Edits to a nanobody against a Caldilineae CoA pyrophosphatase

The target was CoA pyrophosphatase from Caldilineae.

Target sequence: MKHDDSPIRTPFPPLIQALATRLRGPLPGRPAQARMAPRPRPGWDPSFRPPVPPREGGVLVLLYPCQDELCLPLIRRTEYNGAHSGQISLPGGAREPSDPDLIATAIREAHEEIGVDPKQITVLGTLTPLYIWASNFQVQPAVGWTPNRPAFQIDPREVAELLEVAISDLQNPANRHEEEWELRGHKVHVPFFKIHNHIVWGATAMILSELLAVMEEKATLS

Starting nanobody, numbered sequentially along the chain: QVQLVESGGGLVQAGGSLRLSCAASGRTFSIAAMGWFRQAPGKEREFVAAIFINVGITYYADSVKGRFTISRDNAKNTVYLQMNSLKPEDTAVYYCAADKDVFDNEYPLDFDYWGQGTQVTVSS

Structure prediction before any mutation:
Amino acid sequence: MKHDDSPIRTPFPPLIQALATRLRGPLPGRPAQARMAPRPRPGWDPSFRPPVPPREGGVLVLLYPCQDELCLPLIRRTEYNGAHSGQISLPGGAREPSDPDLIATAIREAHEEIGVDPKQITVLGTLTPLYIWASNFQVQPAVGWTPNRPAFQIDPREVAELLEVAISDLQNPANRHEEEWELRGHKVHVPFFKIHNHIVWGATAMILSELLAVMEEKATLS
Amino acid sequence: QVQLVESGGGLVQAGGSLRLSCAASGRTFSIAAMGWFRQAPGKEREFVAAIFINVGITYYADSVKGRFTISRDNAKNTVYLQMNSLKPEDTAVYYCAADKDVFDNEYPLDFDYWGQGTQVTVSS
Repeated sequence: MKHDDSPIRTPFPPLIQALATRLRGPLPGRPAQARMAPRPRPGWDPSFRPPVPPREGGVLVLLYPCQDELCLPLIRRTEYNGAHSGQISLPGGAREPSDPDLIATAIREAHEEIGVDPKQITVLGTLTPLYIWASNFQVQPAVGWTPNRPAFQIDPREVAELLEVAISDLQNPANRHEEEWELRGHKVHVPFFKIHNHIVWGATAMILSELLAVMEEKATLS
Repeated sequence: QVQLVESGGGLVQAGGSLRLSCAASGRTFSIAAMGWFRQAPGKEREFVAAIFINVGITYYADSVKGRFTISRDNAKNTVYLQMNSLKPEDTAVYYCAADKDVFDNEYPLDFDYWGQGTQVTVSS
């Protein structure tokens, strides 16, 4: 399982090295995000202009080895007053004045929410920013790597459940679905990942769709 | 906590108009959307209209499109429902509702806070 040939300096796995290289190049962008976008998605039209400046936020895609696989953590956020659905999201949150950038925001929020050690995270790059119209947030996804499974410590005030999701599960076509949902009297065509019994859709699925496109090596549009 | 207080209900003749108001108080900075639902006797509560506080995007049930208009006054933490061309089938208790501002909530309209309701009666 583990290779014990470099205990002090562990090189990046080849997959992580390739990902880091690709994140420094052109990103797949909105076309890759669109594959997992609900239809319609308010605010998705490129001509949409928020009436006030968007709030800034960051989310972290943290990659780590788990049981001979590459995994990332997702969270189910704590419900307020018991009414919100348990939507699955990436760790993250709003920028604070002390954050020098949105990558710092993503890492600080992940530390607060699930206890990951910022010193153990190597930033590989970023994905394409995504606007969330309902909360008026512009969200910057950051991609990080850590060589060992984190000792997660959930903050129950913020996080109801931690999910460790294998990249192979996200790549498996059997776990990708599309359905028509009725959301407050409107029919919405919703692509989603079903990972075990958890539904991952919306902004989180769109960000993960771009991640998967970067990992596939081939051009995403040609 | 957020408290919602409706006003503006009453009795009106068919074809008339009413304007409902819903004033929010408390931790109002945590509200992403506000809206209106209604419940007629013996029927399930149904969605009427909603507005997203930060972006001003609105949604309407098909049964009220073109007749009802939702609007906001963010300085007063108040939303309004202008109801025109009222019909007897619009008779119901109208409830104001508010949804929390959750950072990455893609489709929030899952309202957490509710008012006590205001009666609207449309007579023929």

All structures and effects were computed, and none was measured by experiment.

1. I57F + D112I left predicted binding essentially unchanged. The edits placed an aromatic ring in CDR2 and removed a negative charge from CDR3. Neither this candidate nor the starting nanobody docked reliably, so no contacts could be compared, and the starting design remained the parent.

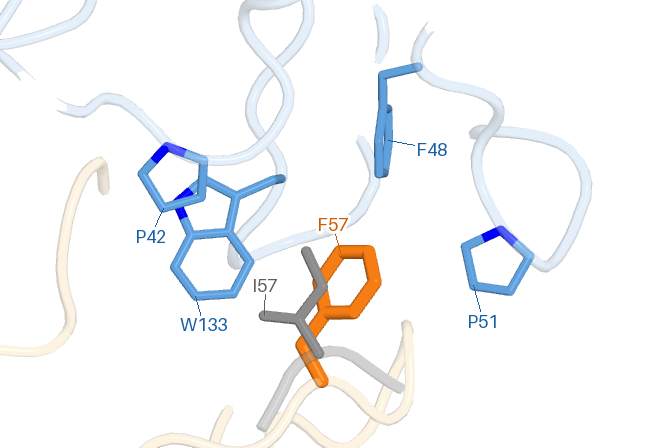
Binder edit I57F near target P42, F48, P51 and W133, with the old side chain gray, the new one orange and target residues blue. Dashes in these pictures mark polar contacts in a single prediction; the description keeps to bonds found in a majority of the models.

2. N54W + D112L was also about level with the parent. Greater hydrophobic bulk in CDR2 and another aliphatic replacement for the CDR3 aspartate still gave no well-defined complex. Both edits were dropped.

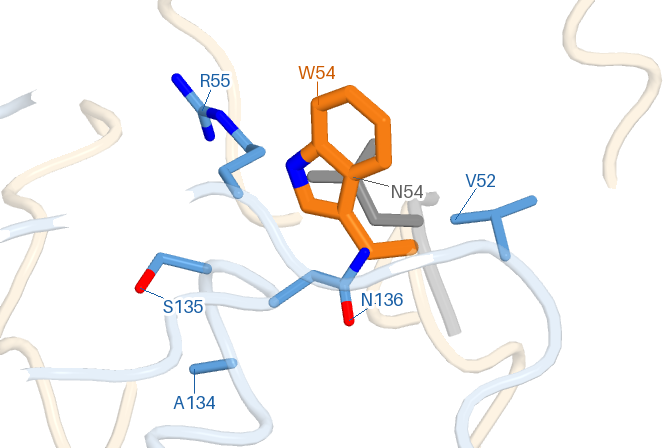
Binder edit N54W with target V52, R55, A134, S135 and N136.

3. N54V + D110E was predicted to bind more tightly and became the parent. A credible binding mode appeared, with V54 in CDR2 resting against target N136, while E110 in CDR3 touched target S85 and hydrogen-bonded to its backbone. A compact valine and a longer-reaching acid may have suited these sites, but their contributions could not be separated.

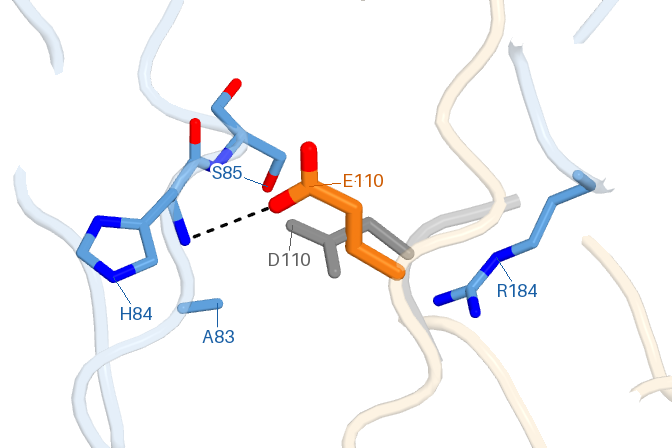
Binder edit D110E beside target A83, H84, S85 and R184.

4. F103L + E106D, both in CDR3, was far inferior by the score and was rejected. In the parent, F103 lay against target G57, V59, G92, G93, F137 and V139, a glycine-rich, hydrophobic surface suited to a flat ring. Binder E106 formed a salt bridge with target R41, packed against W201 and G202, and hydrogen-bonded to Q87 and the A203 backbone. With both side chains made smaller, the model no longer placed the nanobody reliably.

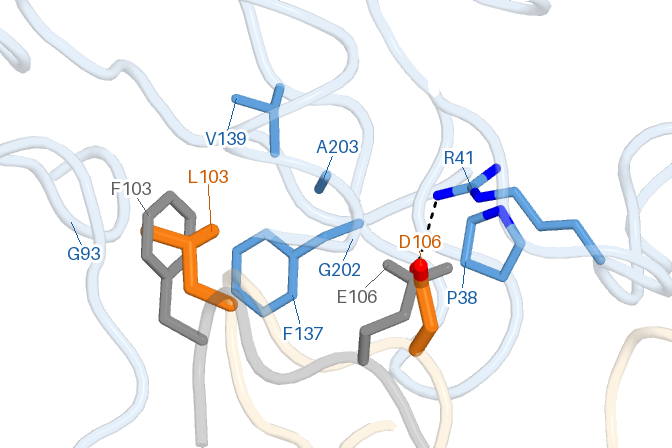
Binder edits F103L + E106D among target P38, R41, G93, F137, V139, G202 and A203.

5. E106D + L109F was predicted to bind much more weakly, and the parent was kept. Binder L109, in CDR3, had packed against target R184 and hydrogen-bonded to it through the main chain. The candidate lacked a dependable pose, so it was unclear whether the larger ring or the shorter acid was responsible.

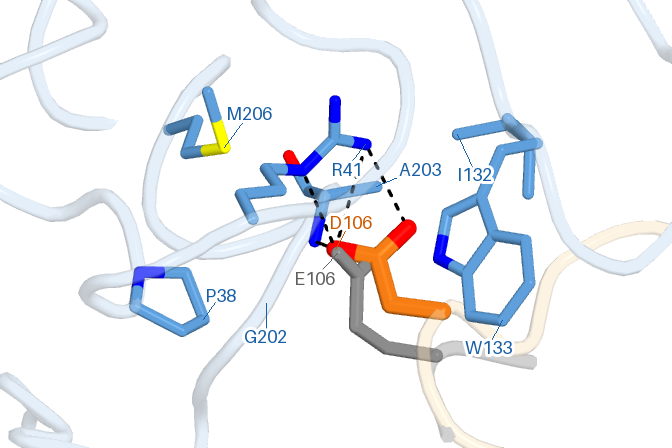
Binder edit E106D with target P38, R41, I132, W133, G202, A203 and M206.

6. F103E + E106Y ranked far below the parent and was discarded. It put a charge where the phenylalanine had met a hydrophobic patch, and removed the acid that had paired with target R41. Either mismatch could plausibly explain why the docking became uncertain.

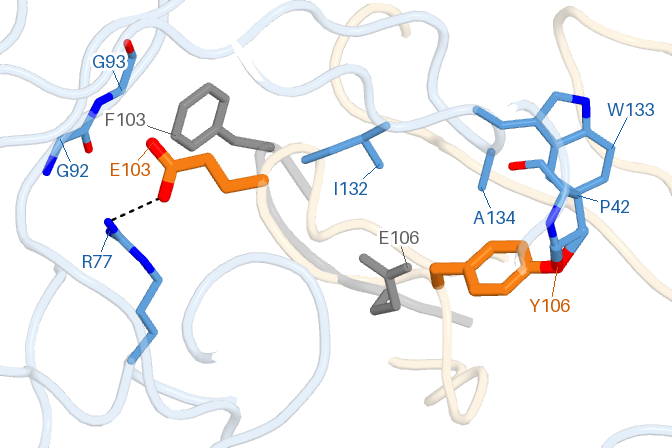
Binder edits F103E + E106Y near target P42, R77, G92, G93, I132, W133 and A134.

7. Y59P + E106D sharply weakened predicted binding and was not retained. Binder Y59, in CDR2, had packed against the rings of target W133 and H186, and no clear binding mode survived the edits. Proline offers no aromatic surface and constrains the backbone, although the shortened acid again prevented a firm attribution.

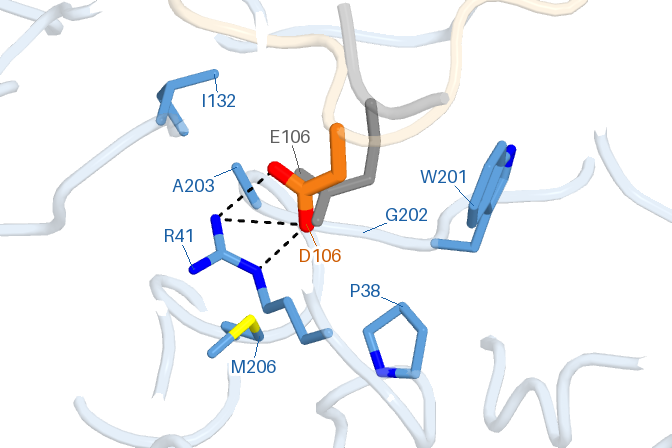
Binder edit E106D surrounded by target P38, R41, I132, W201, G202, A203 and M206.

8. F52Y + F111Q was far superior by the score and replaced the parent. In CDR2, Y52 preserved the phenylalanine's packing against target W133 and A134 and added a hydrogen bond to R184. In CDR3, Q111 only grazed that arginine, as F111 had, and binder I57 gained contact with target P42. The new hydroxyl was a plausible source of the gain, though it was not tested alone.

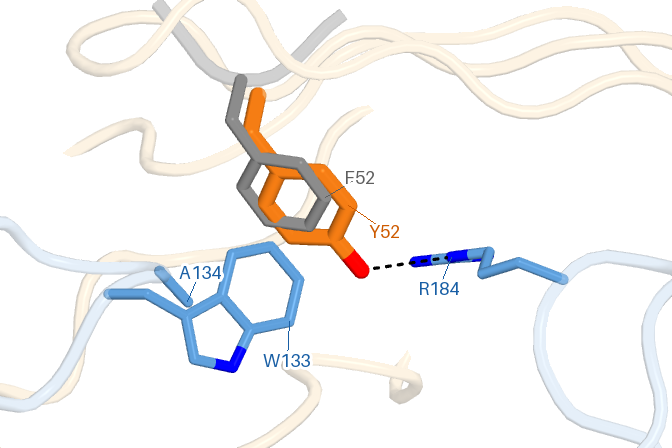
Binder edit F52Y beside target W133, A134 and R184.

9. D104T + E106D made little difference to predicted binding, and the parent stood. In CDR3, D104 had formed a salt bridge with target R77 and a hydrogen bond with S89, whereas threonine made only glancing contacts. Binder D106 packed less extensively than the glutamate but kept its bonds to target R41 and the A203 backbone, and added a main-chain hydrogen bond to Q87. Aspartate was therefore tolerated at 106 in this parent, which cast suspicion on its partner edits in the earlier candidates.

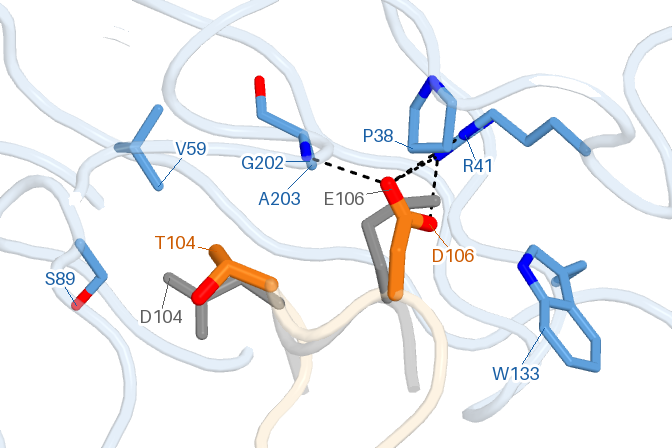
Binder edits D104T + E106D with target P38, R41, V59, S89, W133, G202 and A203.

10. Y59K + D104E was predicted to bind far more weakly, with no trustworthy pose, and was set aside. The tyrosine had contacted target W133, R184 and H186, so lysine both removed a ring and brought a positive charge toward an arginine. Glutamate kept the charge at binder position 104 but may have been too long for the site by target R77 and S89.

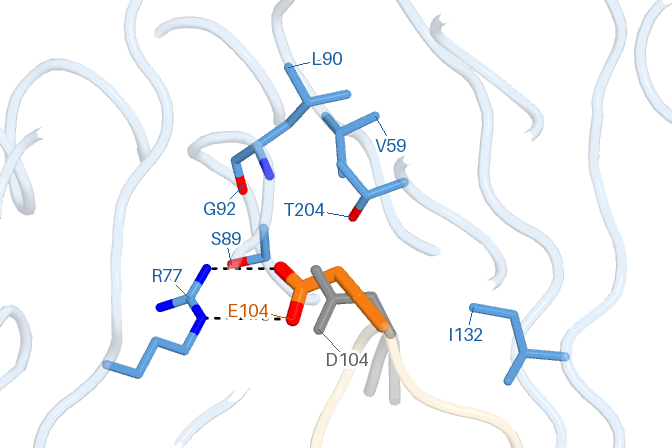
Binder edit D104E among target V59, R77, S89, L90, G92, I132 and T204.

11. I57Y + F103L proved greatly inferior by the score and was not carried forward. Binder I57 had packed against target P42 and W133, and F103 had occupied its hydrophobic patch, but the candidate could not be docked with confidence. Every replacement of F103 had now coincided with a large loss, suggesting a need for the ring, although the bulkier tyrosine at 57 may have contributed here.

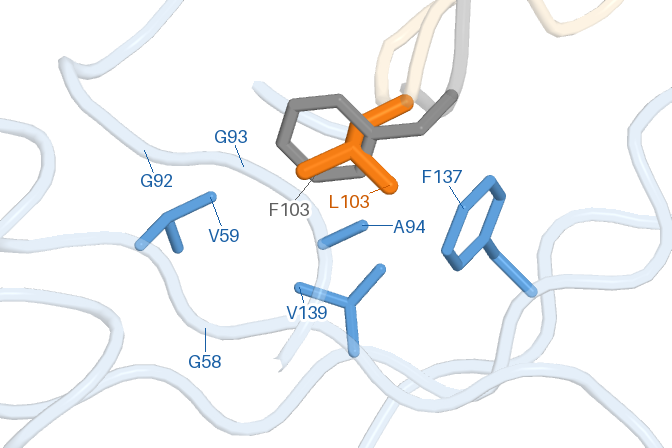
Binder edit F103L against target G58, V59, G92, G93, A94, F137 and V139.

12. E106D + E110D improved predicted binding and became the parent. The shorter D106 gave up packing against target W201 but retained the R41 salt bridge and the hydrogen bond to the A203 backbone. Binder position 110, restored to its original aspartate, stayed close to the like charge of target E79. Binder A50 gained contact with target R184, while D104 lost its hydrogen bond to target S89. These mixed changes did not clearly explain the gain.

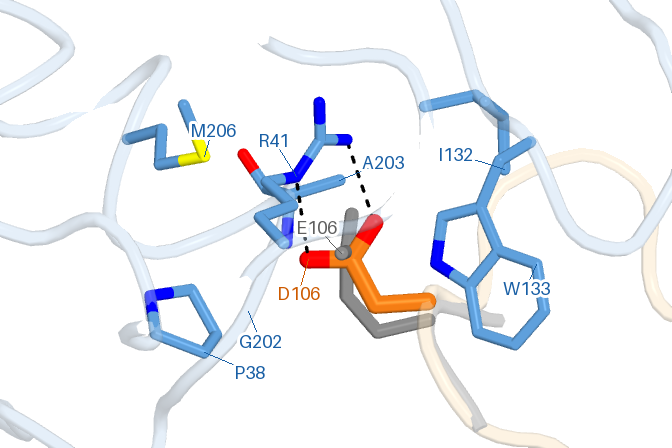
Binder edit E106D near target P38, R41, I132, W133, G202, A203 and M206.

13. V102S + D110E performed about as well as the parent and was not adopted. Binder V102, in CDR3, had only brushed target R77 and S135, and serine kept just the latter contact. Glutamate at 110 packed against target E79, with the like charges still close. New contacts from binder V55 to target F48 and from binder D106 to target W133 brought no net benefit.

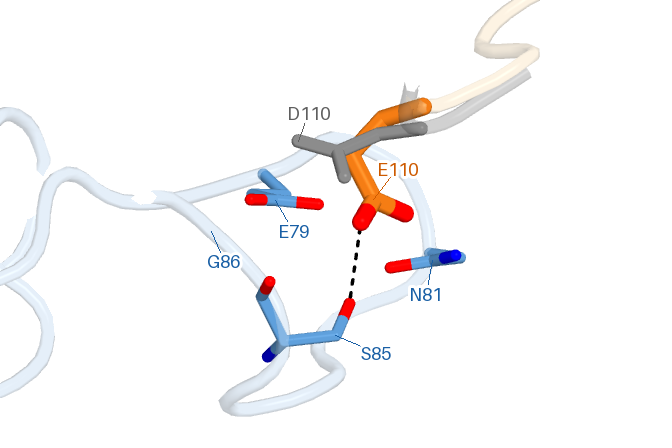
Binder edit D110E with target E79, N81, S85 and G86.

14. P108L + D110E was superior by the score, and both edits were kept. Like the proline, L108 in CDR3 packed against target A134 and formed a main-chain hydrogen bond to R184. Binder E110 hydrogen-bonded to target S85 while remaining against E79. Binder D106 and L109 gained packing on target W201, although some contacts with target R41, Q87 and W133 were lost. Because D110E had brought no gain alongside V102S, the leucine may have helped, perhaps by freeing the loop to settle differently.

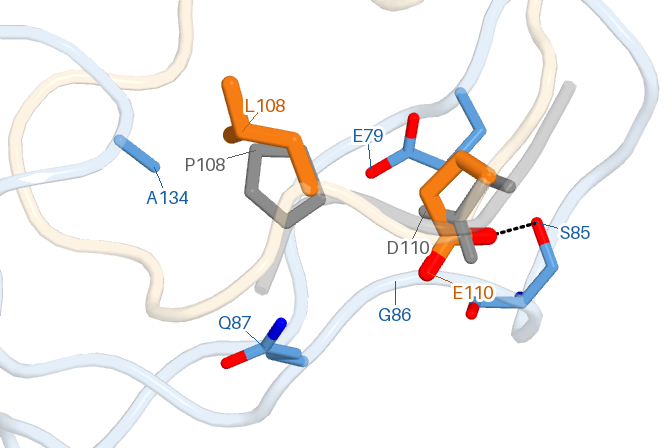
Binder edits D110E + P108L near target E79, S85, G86, Q87 and A134.

15. A50W + E110H produced no appreciable change in predicted binding, so the parent was retained. In CDR2, tryptophan packed against target R184, as alanine had. Histidine removed the like-charge pairing with target E79 but also the S85 hydrogen bond, and only skimmed R184. Hydrogen bonds gained by binder D104, Y107 and Q111 may have been offset by those lost by D106 and L108.

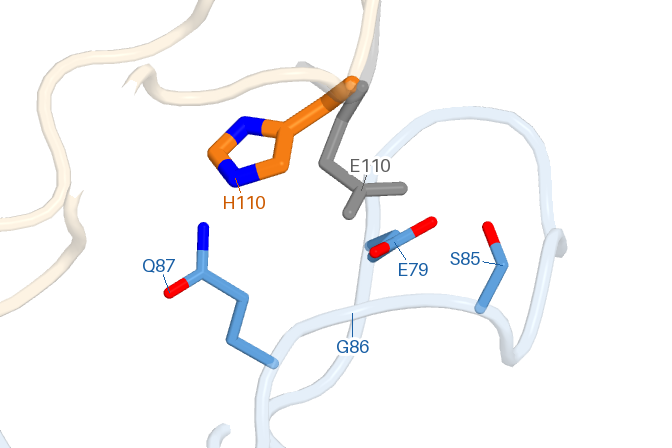
Binder edit E110H beside target E79, S85, G86 and Q87.

Candidate 14 was the best design overall. It carried F52Y + N54V + E106D + P108L + D110E + F111Q, had a confidently modelled interface, and was predicted to bind far more tightly than the starting nanobody.

Final sequence: QVQLVESGGGLVQAGGSLRLSCAASGRTFSIAAMGWFRQAPGKEREFVAAIYIVVGITYYADSVKGRFTISRDNAKNTVYLQMNSLKPEDTAVYYCAADKDVFDNDYLLEQDYWGQGTQVTVSS

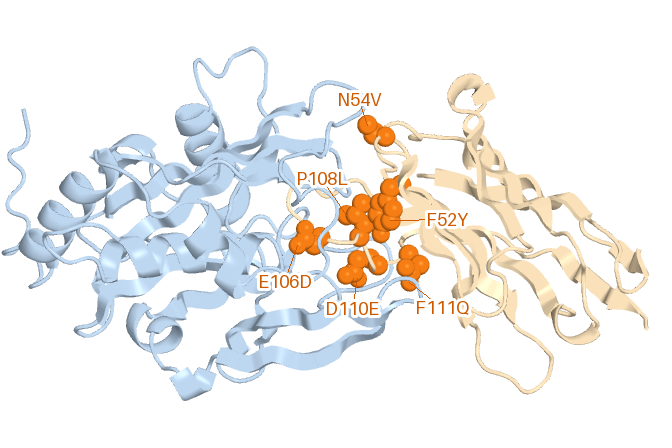
The final complex, with the target pale blue, the binder pale orange and side chains that differ from the start shown as orange spheres.

The predictions favored an interface carried by CDR3 and supported by CDR2, although the pairing of edits left each preference an inference. In CDR3, they favored phenylalanine at 103 against target V59, G92, G93, F137 and V139, and an acid of either length at 106 to meet target R41 and the A203 backbone. Binder D99 and D101, never varied, paired with target R184 and R55. Binder Y107, L108 and L109 supplied aromatic and aliphatic packing across target W133, A134, L183 and W201. In CDR2, the preferred arrangement had tyrosines at 52 and 59 against target W133 and R184, a compact valine at 54 and isoleucine at 57. Binder position 110 appeared permissive.

The predictions argued most consistently against replacing binder F103 or Y59. Removing the acid at 106, lengthening it at 104, and introducing rings at 57 or 109 in a docked parent also warranted caution, since each accompanied a large computed loss.